# Substitutions in a minibinder against a SKP1-like protein

Our target is a SKP1-like protein from Mesangiospermae: MSTFKIITLKSCDDKIFEVEEAVAVQSQMIAHMVEDDCVDGEIPISNVTGAILAKVIEYCEKHLVNPDVDGDSSSSTEDELKNWDAEFMKKMDRDMLFALIMAANYLNTKDLLDLICQTIADMIKGFSVDEVRTFFNIQNDFTPEEEAEIRAETEWAFE

We start from this minibinder: SPADQMILLIFRIALIAAQDAIKEGIKDSELFRDYANFFLLEIKKFAKKNPGIADDAMKQLGEILEAAKKINEEIKKQ

Predicted complex (target, then binder):
């Protein structure tokens, strides 16, 4: 029988996930609940669908720190995780990336959040501000006067 | 709100993209000035809606302005 404690997670659309505690505590939100002994039954995960929560769990299971019974493959393991992360991100369309980053932020899964931020940063590197606004659907609702005022406020840094 | 949290994440993402551009040798001080102005405009809008959490956004703006200032100084040395 397994000696690992199981944490039950419930998505906002009522999907149930049973994960090892070591996997679940990669979320700092869940780690705090476990530390405070507040886990009695299912942990509801608000605002995260089962489809997205499954992706978070998949990442955390892959990045679970295990004792290395083979000893000396840390360099090979590191390269495998890097390649896996790249393939994992390639499976995500834009809507999925936005939902995943919001979930990683809510759960405070720092390594996953960093990966998603870097992935999106690579996608927008070199973009103009107008291209950034279009990519994130951020309306430019500022007048030319407001834009000129801001440009004057920052002129000291760029003389 | 989810929209407000997304704006903060966008600031973080744009900062990473700017820092990576600097590391790759992109020396376009006007682009980084445009980013700083974009952040300041959106931070002012954000702060009106969320005065209690604007400090994190202002910290990110400070990092962008500092990076852009270093780029501008490096260009002037050439």
């Amino acid at each position: 029988m397994s000696t690992f404690k199981i944490i039950t997670l419930k998505s906002c659309d009522d999907k149930i996930f049973e994960v090892e505690e070591a996997v679940a505590v990669q979320s700092q939100m869940i780690a705090h609940m476990v530390e405070d002994d507040c886990v009695d039954g299912e942990i509801p995960i608000s605002n995260v669908t089962g489809a997205i929560l499954a992706k978070v769990i998949e990442y955390c299971e892959k990045h679970l720190v295990n004792p290395d019974v083979d000893g000396d493959s840390s360099s090979s393991t590191e390269d495998e995780l890097k390649n896996w992360d790249a393939e994992f991100m390639k499976k995500m369309d834009r809507d999925m990336l936005f939902a995943l980053i919001m979930a990683a932020n809510y759960l405070n899964t720092k390594d996953l959040l960093d990966l998603i931020c870097q992935t999106i940063a690579d996608m927008i590197k070199g973009f103009s501000v107008d291209e950034v606004r279009t990519f994130f659907n951020i309306q430019n609702d500022f007048t030319p006067e407001e834009e000129a005022e801001i440009r004057a406020e920052t002129e000291w840094a760029f003389e | 709100s989810p929209a407000d949290q997304m704006i903060l994440l966008i600031f973080r993402i744009a900062l990473i993209a700017a820092q990576d551009a600097i590391k790759e040798g992109i020396k376009d001080s006007e682009l980084f000035r445009d980013y700083a102005n974009f952040f300041l405009l959106e931070i002012k809008k954000f702060a009106k809606k969320n005065p209690g959490i604007a400090d994190d956004a202002m910290k990110q703006l400070g990092e962008i302005l500092e990076a852009a200032k270093k780029i501008n100084e490096e260009i002037k040395k050439q």

Every structure and binding outcome here is a computed prediction, with no experiment behind it.

## Ile16Leu and Lys45Arg

With Ile16Leu and Lys45Arg, predicted binding comes out about equal to that of the starting design, which we keep. On the binder's first helix, Leu16 still touches target Ala121 but trades Cys117 for Gln118. On the second, Arg45 preserves the salt bridge to target Asp141 and the contact with Phe142, although it sits near the similarly charged Arg133. Both substitutions conserve the chemistry, which probably explains the tie.

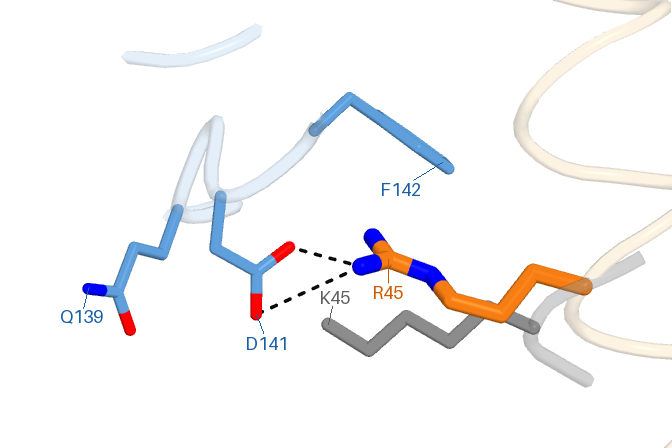
Lys45Arg, with the old side chain gray, the new one orange, and target Gln139, Asp141 and Phe142 blue. Dashes in these pictures mark polar contacts in a single prediction; the description keeps to bonds found in a majority of the models.

## Leu9Ala, Arg12Val and Leu41Val

If we introduce Leu9Ala, Arg12Val and Leu41Val, the target is expected to find the binder a far looser partner. No reliable bound structure emerges, so we can only consider what the old side chains do. Leu9 rests on target Ile101 and Asn105, Arg12 pairs with target Asp114, and Leu41 covers target Phe142, Glu147 and Ile150. Shortening all three plausibly undermines two helices at once.

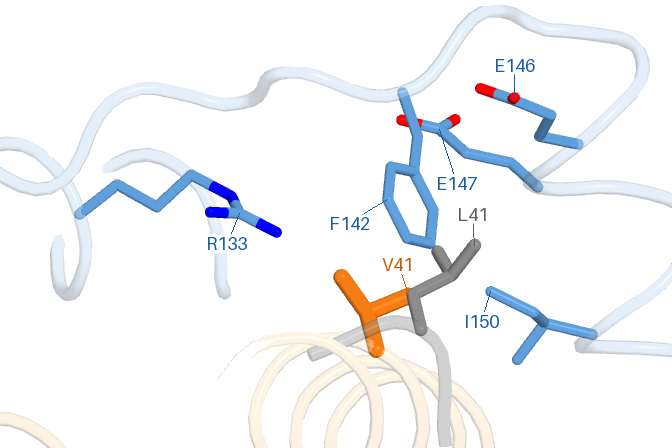
Leu41Val, shown with target Phe142, Glu147 and Ile150.

## Leu9Gln and Glu42Asp

The Leu9Gln and Glu42Asp variant is predicted to be less able to bind. Gln9 stays against target Ile101 and hydrogen-bonds to Asn105, but Asp42 loses the salt bridge to target Arg133. The cost could come from the shorter acid, or from placing a polar amide among hydrophobic neighbours.

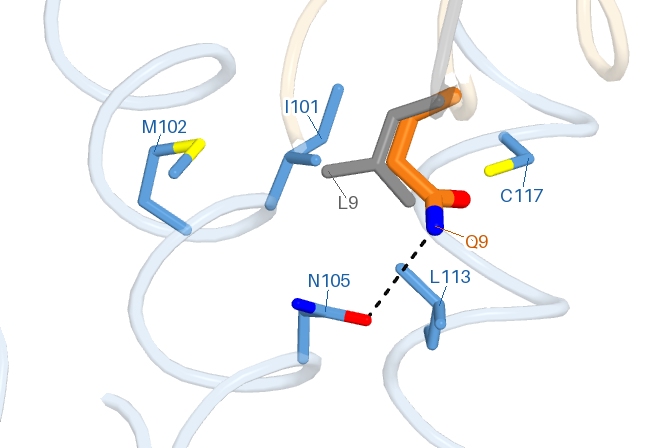
Leu9Gln, shown with target Ile101, Asn105 and Leu113.

## Ile7Gln and Tyr35Arg

With Ile7Gln and Tyr35Arg, computed binding comes out far stronger, and this becomes the best design so far. Gln7 gives up a contact with target Ile138. On the second helix, Tyr35 hydrogen-bonds to the backbone of target Phe127, whereas Arg35 reaches the backbones of both Ile124 and Phe127 and lies against Val132. Arginine can donate hydrogen bonds to several carbonyls, which may suit this spot where a target helix gives way to a loop. We cannot, however, separate its effect from that of Gln7.

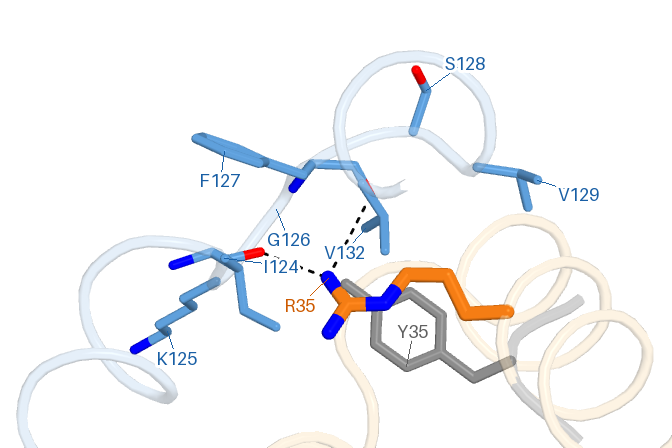
Tyr35Arg, shown with target Ile124, Lys125, Phe127 and Val132.

## Ser29Leu, Phe39Leu and Leu41Met

Add Ser29Leu, Phe39Leu and Leu41Met, and the binder is predicted to be a tighter partner, so we carry these three forward as well. All lie on the second helix. Leu29 reaches target Phe158, where serine makes no lasting contact. Leu39 lets go of target Val132, and Met41 keeps leucine's partners. Extra hydrophobic cover for the aromatic ring is a plausible source of the gain, though it is not tested alone.

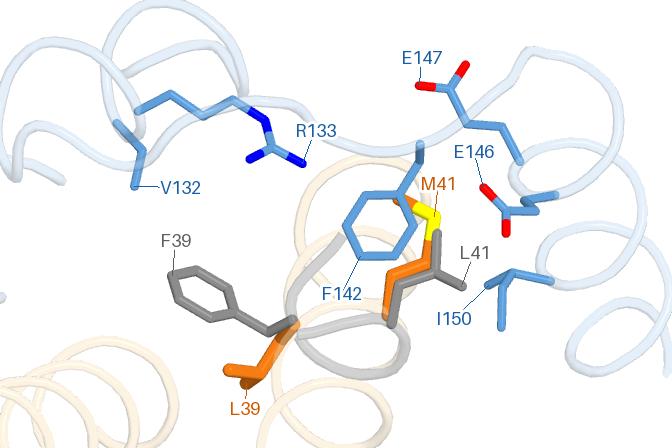
Leu41Met and Phe39Leu, shown with target Val132, Phe142, Glu147 and Ile150.

## Pro2Tyr, Arg12Ile and Met41Trp

The Pro2Tyr, Arg12Ile and Met41Trp variant is expected to bind about as well as the best design so far, which stays in place. Tyr2 settles on target Met102, and Trp41 adds a hydrogen bond to target Asp141. Meanwhile, Ile12 cannot pair with target Asp114, and binder Glu42 loses its bridge to target Arg133. Gains and losses may cancel.

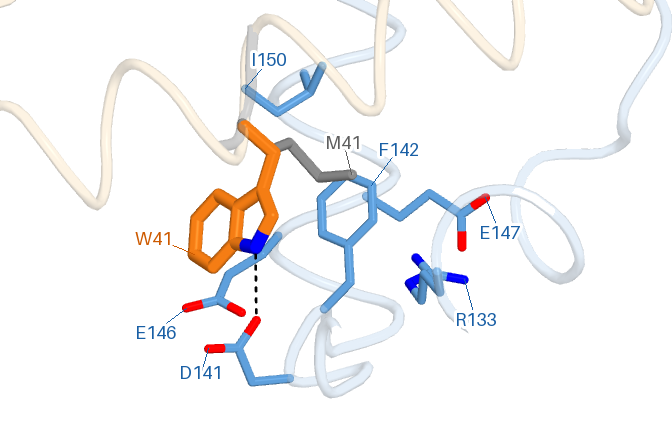
Met41Trp, shown with target Asp141, Phe142, Glu146 and Ile150.

## Ile10Glu, Asn37Tyr and Leu65Ser

With Ile10Glu, Asn37Tyr and Leu65Ser, modelled binding comes out far weaker. Glu10 puts a charge against target Phe136 and loses Ile138. Tyr37 forfeits asparagine's hydrogen bond to target Thr154 and its contact with Ile150. On the third helix, Leu65 spans target Trp156, Ala157 and Phe158, while serine only grazes the tryptophan. Each helix loses something, so the blame may be shared.

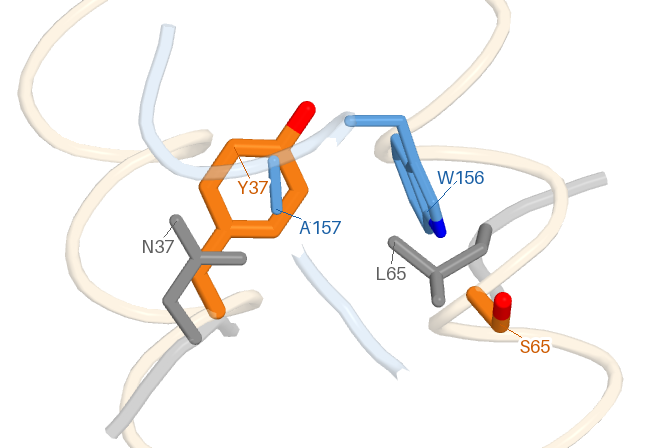
Asn37Tyr and Leu65Ser, with the old binder laid onto the new pose and target Trp156 and Ala157 drawn.

## Arg33Asp, Lys45Met and Lys69Ile

If we build in Arg33Asp, Lys45Met and Lys69Ile, the prediction is a much looser partner. Asp33 no longer reaches target Arg151 or Phe158, despite having a charge that should suit the arginine. Met45 loses the bridge to target Asp141, and Ile69 leaves target Trp156 and Ala157. Binder Leu29 and Phe32 also come off target Phe158, suggesting that the hold on the target's aromatic end has slipped.

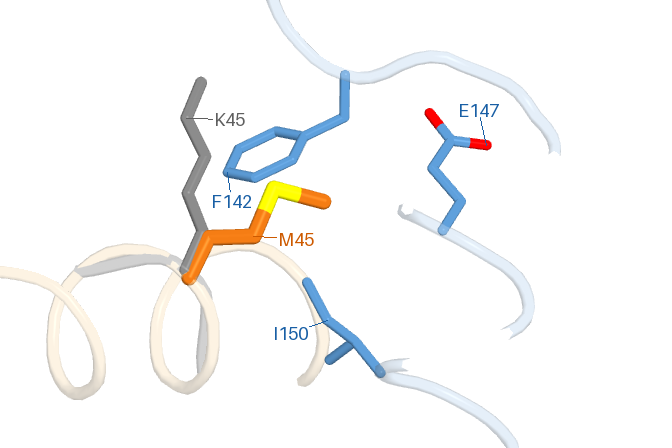
Lys45Met, with the old binder laid onto the new pose and target Phe142, Glu147 and Ile150 drawn.

## Asp34Leu, Asn37Gln and Leu65Val

Asp34Leu, Asn37Gln and Leu65Val are predicted to leave the binder less able to bind. Leu34 cannot form aspartate's salt bridge to target Arg151, and the longer Gln37 misses the hydrogen bond to target Thr154. Val65 retains only target Trp156. Even within a chemical family, side-chain length seems to matter.

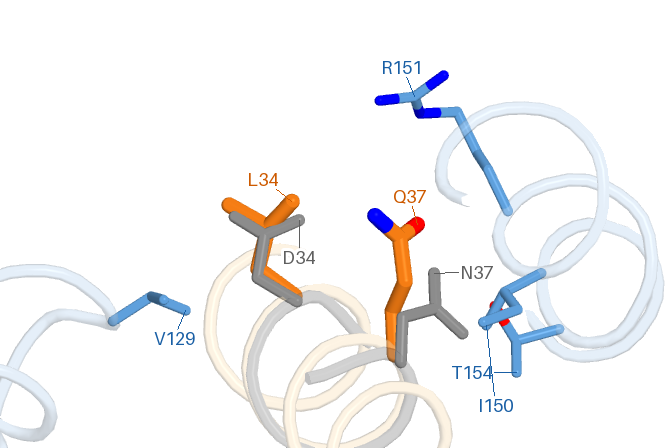
Asn37Gln and Asp34Leu, shown with target Val129, Ile150, Arg151 and Thr154.

## Pro2Tyr and Ala17Glu

With Pro2Tyr and Ala17Glu, predicted binding is about level with the best design so far, and neither is kept. On the first helix, Tyr2 again lies against target Met102, which proline only brushes. Glu17 keeps target Ala121 and adds Lys125, without forming a salt bridge. These extra contacts bring no evident benefit.

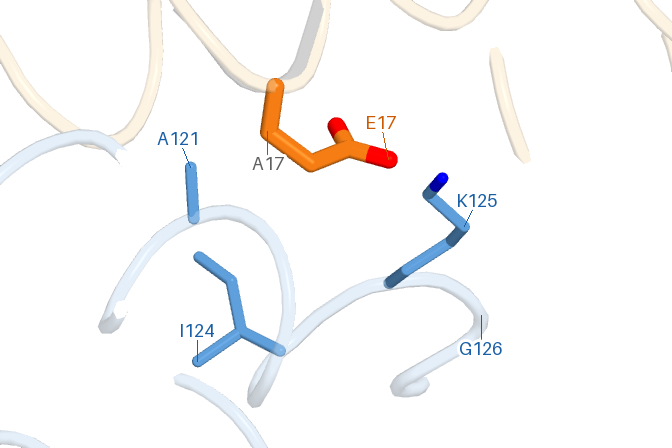
Ala17Glu, shown with target Ala121, Ile124 and Lys125.

## Glu30Gln, Asp34Trp and Lys45Leu

Introduce Glu30Gln, Asp34Trp and Lys45Leu, and the target is expected to find an essentially unchanged partner, so we leave them behind. Binder positions 30 and 34 both lose salt bridges to target Arg151, while Leu45 loses target Asp141 but keeps Phe142. The contacts do not readily explain the tie; perhaps these charge pairs gain little over interacting with water.

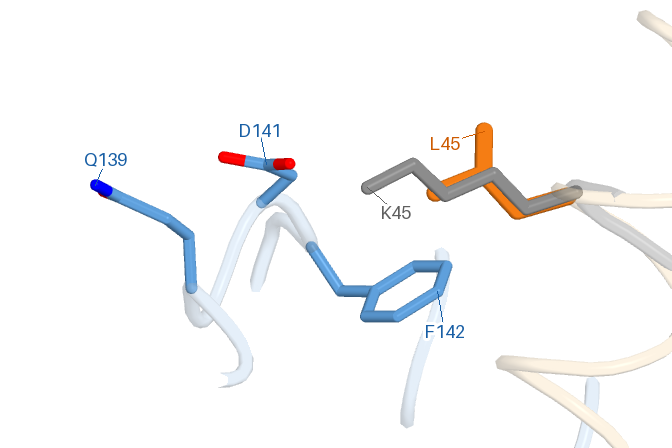
Lys45Leu, shown with target Gln139, Asp141 and Phe142.

## Arg35Val, Asn37Trp and Leu40Tyr

The Arg35Val, Asn37Trp and Leu40Tyr variant is modelled as less able to bind. Val35 loses the hydrogen bonds to the backbone of target Ile124, Lys125 and Phe127. Trp37 still bonds to target Thr154, and Tyr40 adds a bond to target Glu153, apparently without making up the difference. This fits an important role for Arg35, though binder Asp34 also loses its salt bridge.

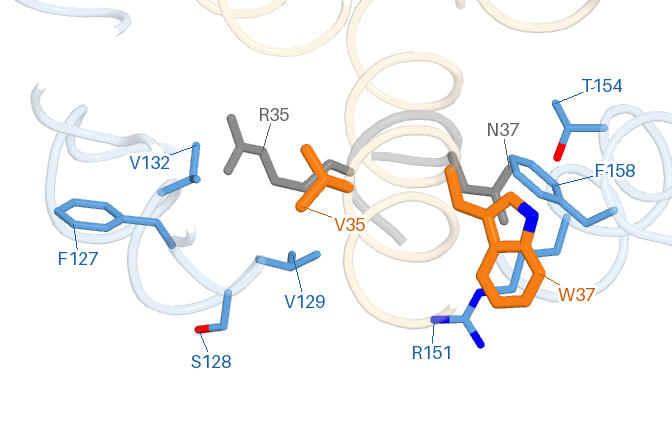
Arg35Val and Asn37Trp, shown with target Phe127, Val129, Arg151 and Thr154.

## Ile10Val, Leu31His and Leu65Met

With Ile10Val, Leu31His and Leu65Met, computed binding comes out about the same, and the best design so far stands. Val10 keeps target Phe136 but loses Ile138, while His31 gains a hydrogen bond to the backbone of target Phe127. Met65 still spans target Trp156 and Phe158, so this flexible hydrophobic side chain appears a fair stand-in for leucine.

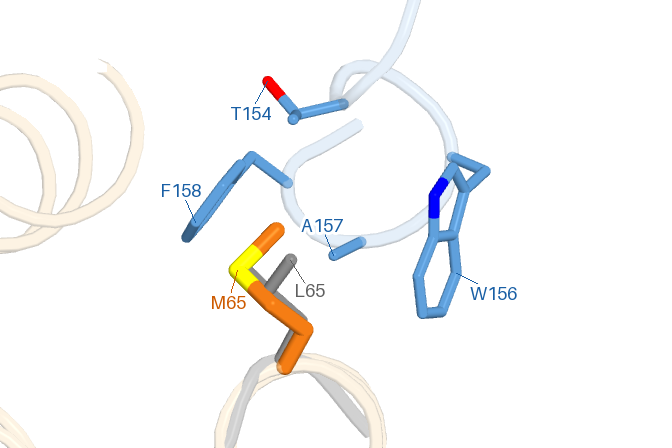
Leu65Met, shown with target Thr154, Trp156 and Phe158.

## Glu24Arg, Phe38Val and Ala68Val

If we make Glu24Arg, Phe38Val and Ala68Val, the binder is predicted to be about as tight a partner as before, and none is retained. Arg24 replaces a salt bridge to target Lys125 with a like-charge pairing, and Val38 loses target Val132 and Arg133. On the third helix, Val68 makes fuller contact with target Phe158, which may compensate.

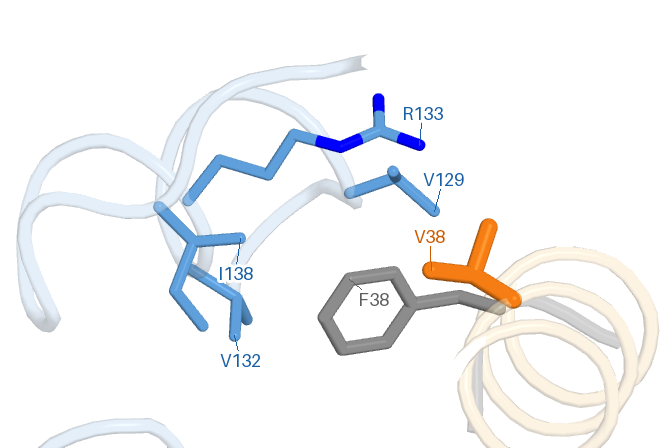
Phe38Val, shown with target Val129, Val132 and Arg133.

## Pro2Arg and Leu65His

Pro2Arg and Leu65His are expected to leave the binder less able to bind. Arg2 rests on target Met102, and His65 keeps all of leucine's partners while adding target Thr154, so lost contacts are not the explanation. Histidine may be too polar for this aromatic patch, although we cannot rule out Arg2.

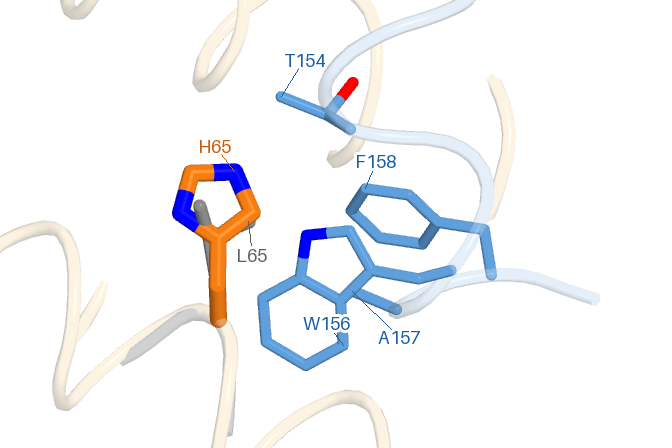
Leu65His, shown with target Thr154, Trp156, Ala157 and Phe158.

## Arg12Met and Leu65Gln

With Arg12Met and Leu65Gln, predicted binding comes out far weaker. Met12 loses target Leu113 and the bridge to Asp114, and Gln65 holds only target Trp156. Since the earlier variant containing Arg12Ile loses that bridge with no overall penalty, suspicion falls on the polar Gln65, but both may contribute.

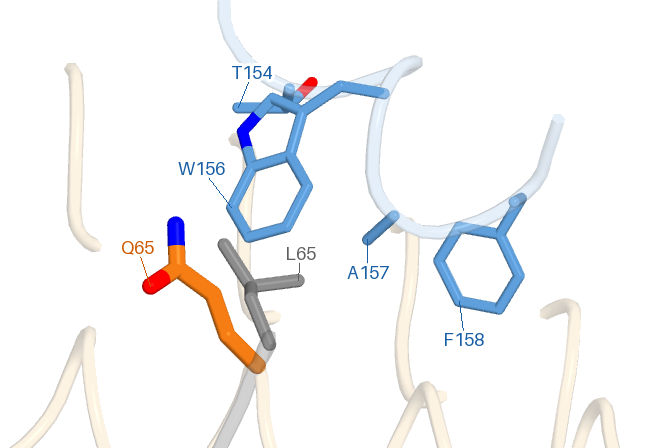
Leu65Gln, shown with target Trp156, Ala157 and Phe158.

## Ile7Gln, Ser29Leu, Tyr35Arg, Phe39Leu and Leu41Met together

The best design overall carries these five substitutions. Its interface is modelled with confidence, and it is predicted to bind far better than the start.

Here is its sequence: SPADQMQLLIFRIALIAAQDAIKEGIKDLELFRDRANFLLMEIKKFAKKNPGIADDAMKQLGEILEAAKKINEEIKKQ

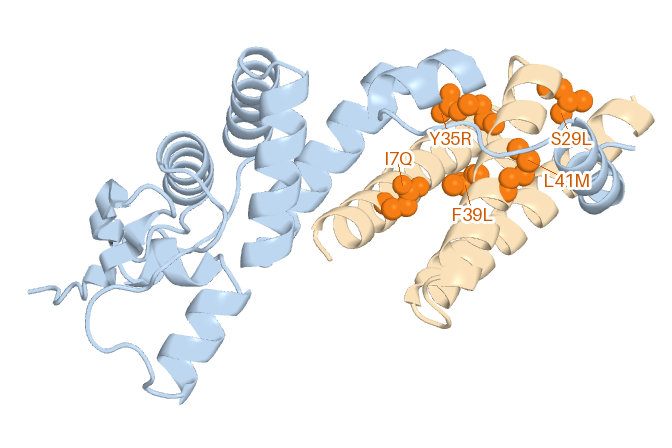
The final complex, with the target pale blue, the binder pale orange and the side chains that differ from the start as orange spheres.

So what does this target want? On the binder's first helix, the predictions favor a hydrophobic face. Met6, Leu9, Ile10 and Ile13 cover the surface around target Ile101 and Phe136, with Arg12 pairing with target Asp114 alongside.

On the second helix, they favor Arg35 bonding to the target's backbone, Asn37 fitting against target Thr154, and a sizeable hydrophobic residue at position 41 over target Phe142 and Ile150. Around target Trp156 and Phe158, they favor nonpolar cover from binder Leu29, Phe32 and a leucine or methionine at 65, supported by the long side chains of Arg33 and Lys69.

The predictions argue against small or polar residues at binder position 65, against stripping the hydrogen-bond donors from 35, and against shortening 9, 12 and 41 together. The salt bridges from binder positions 24, 30, 34 and 45 look more negotiable. Because every variant combines substitutions, each of these preferences remains an inference.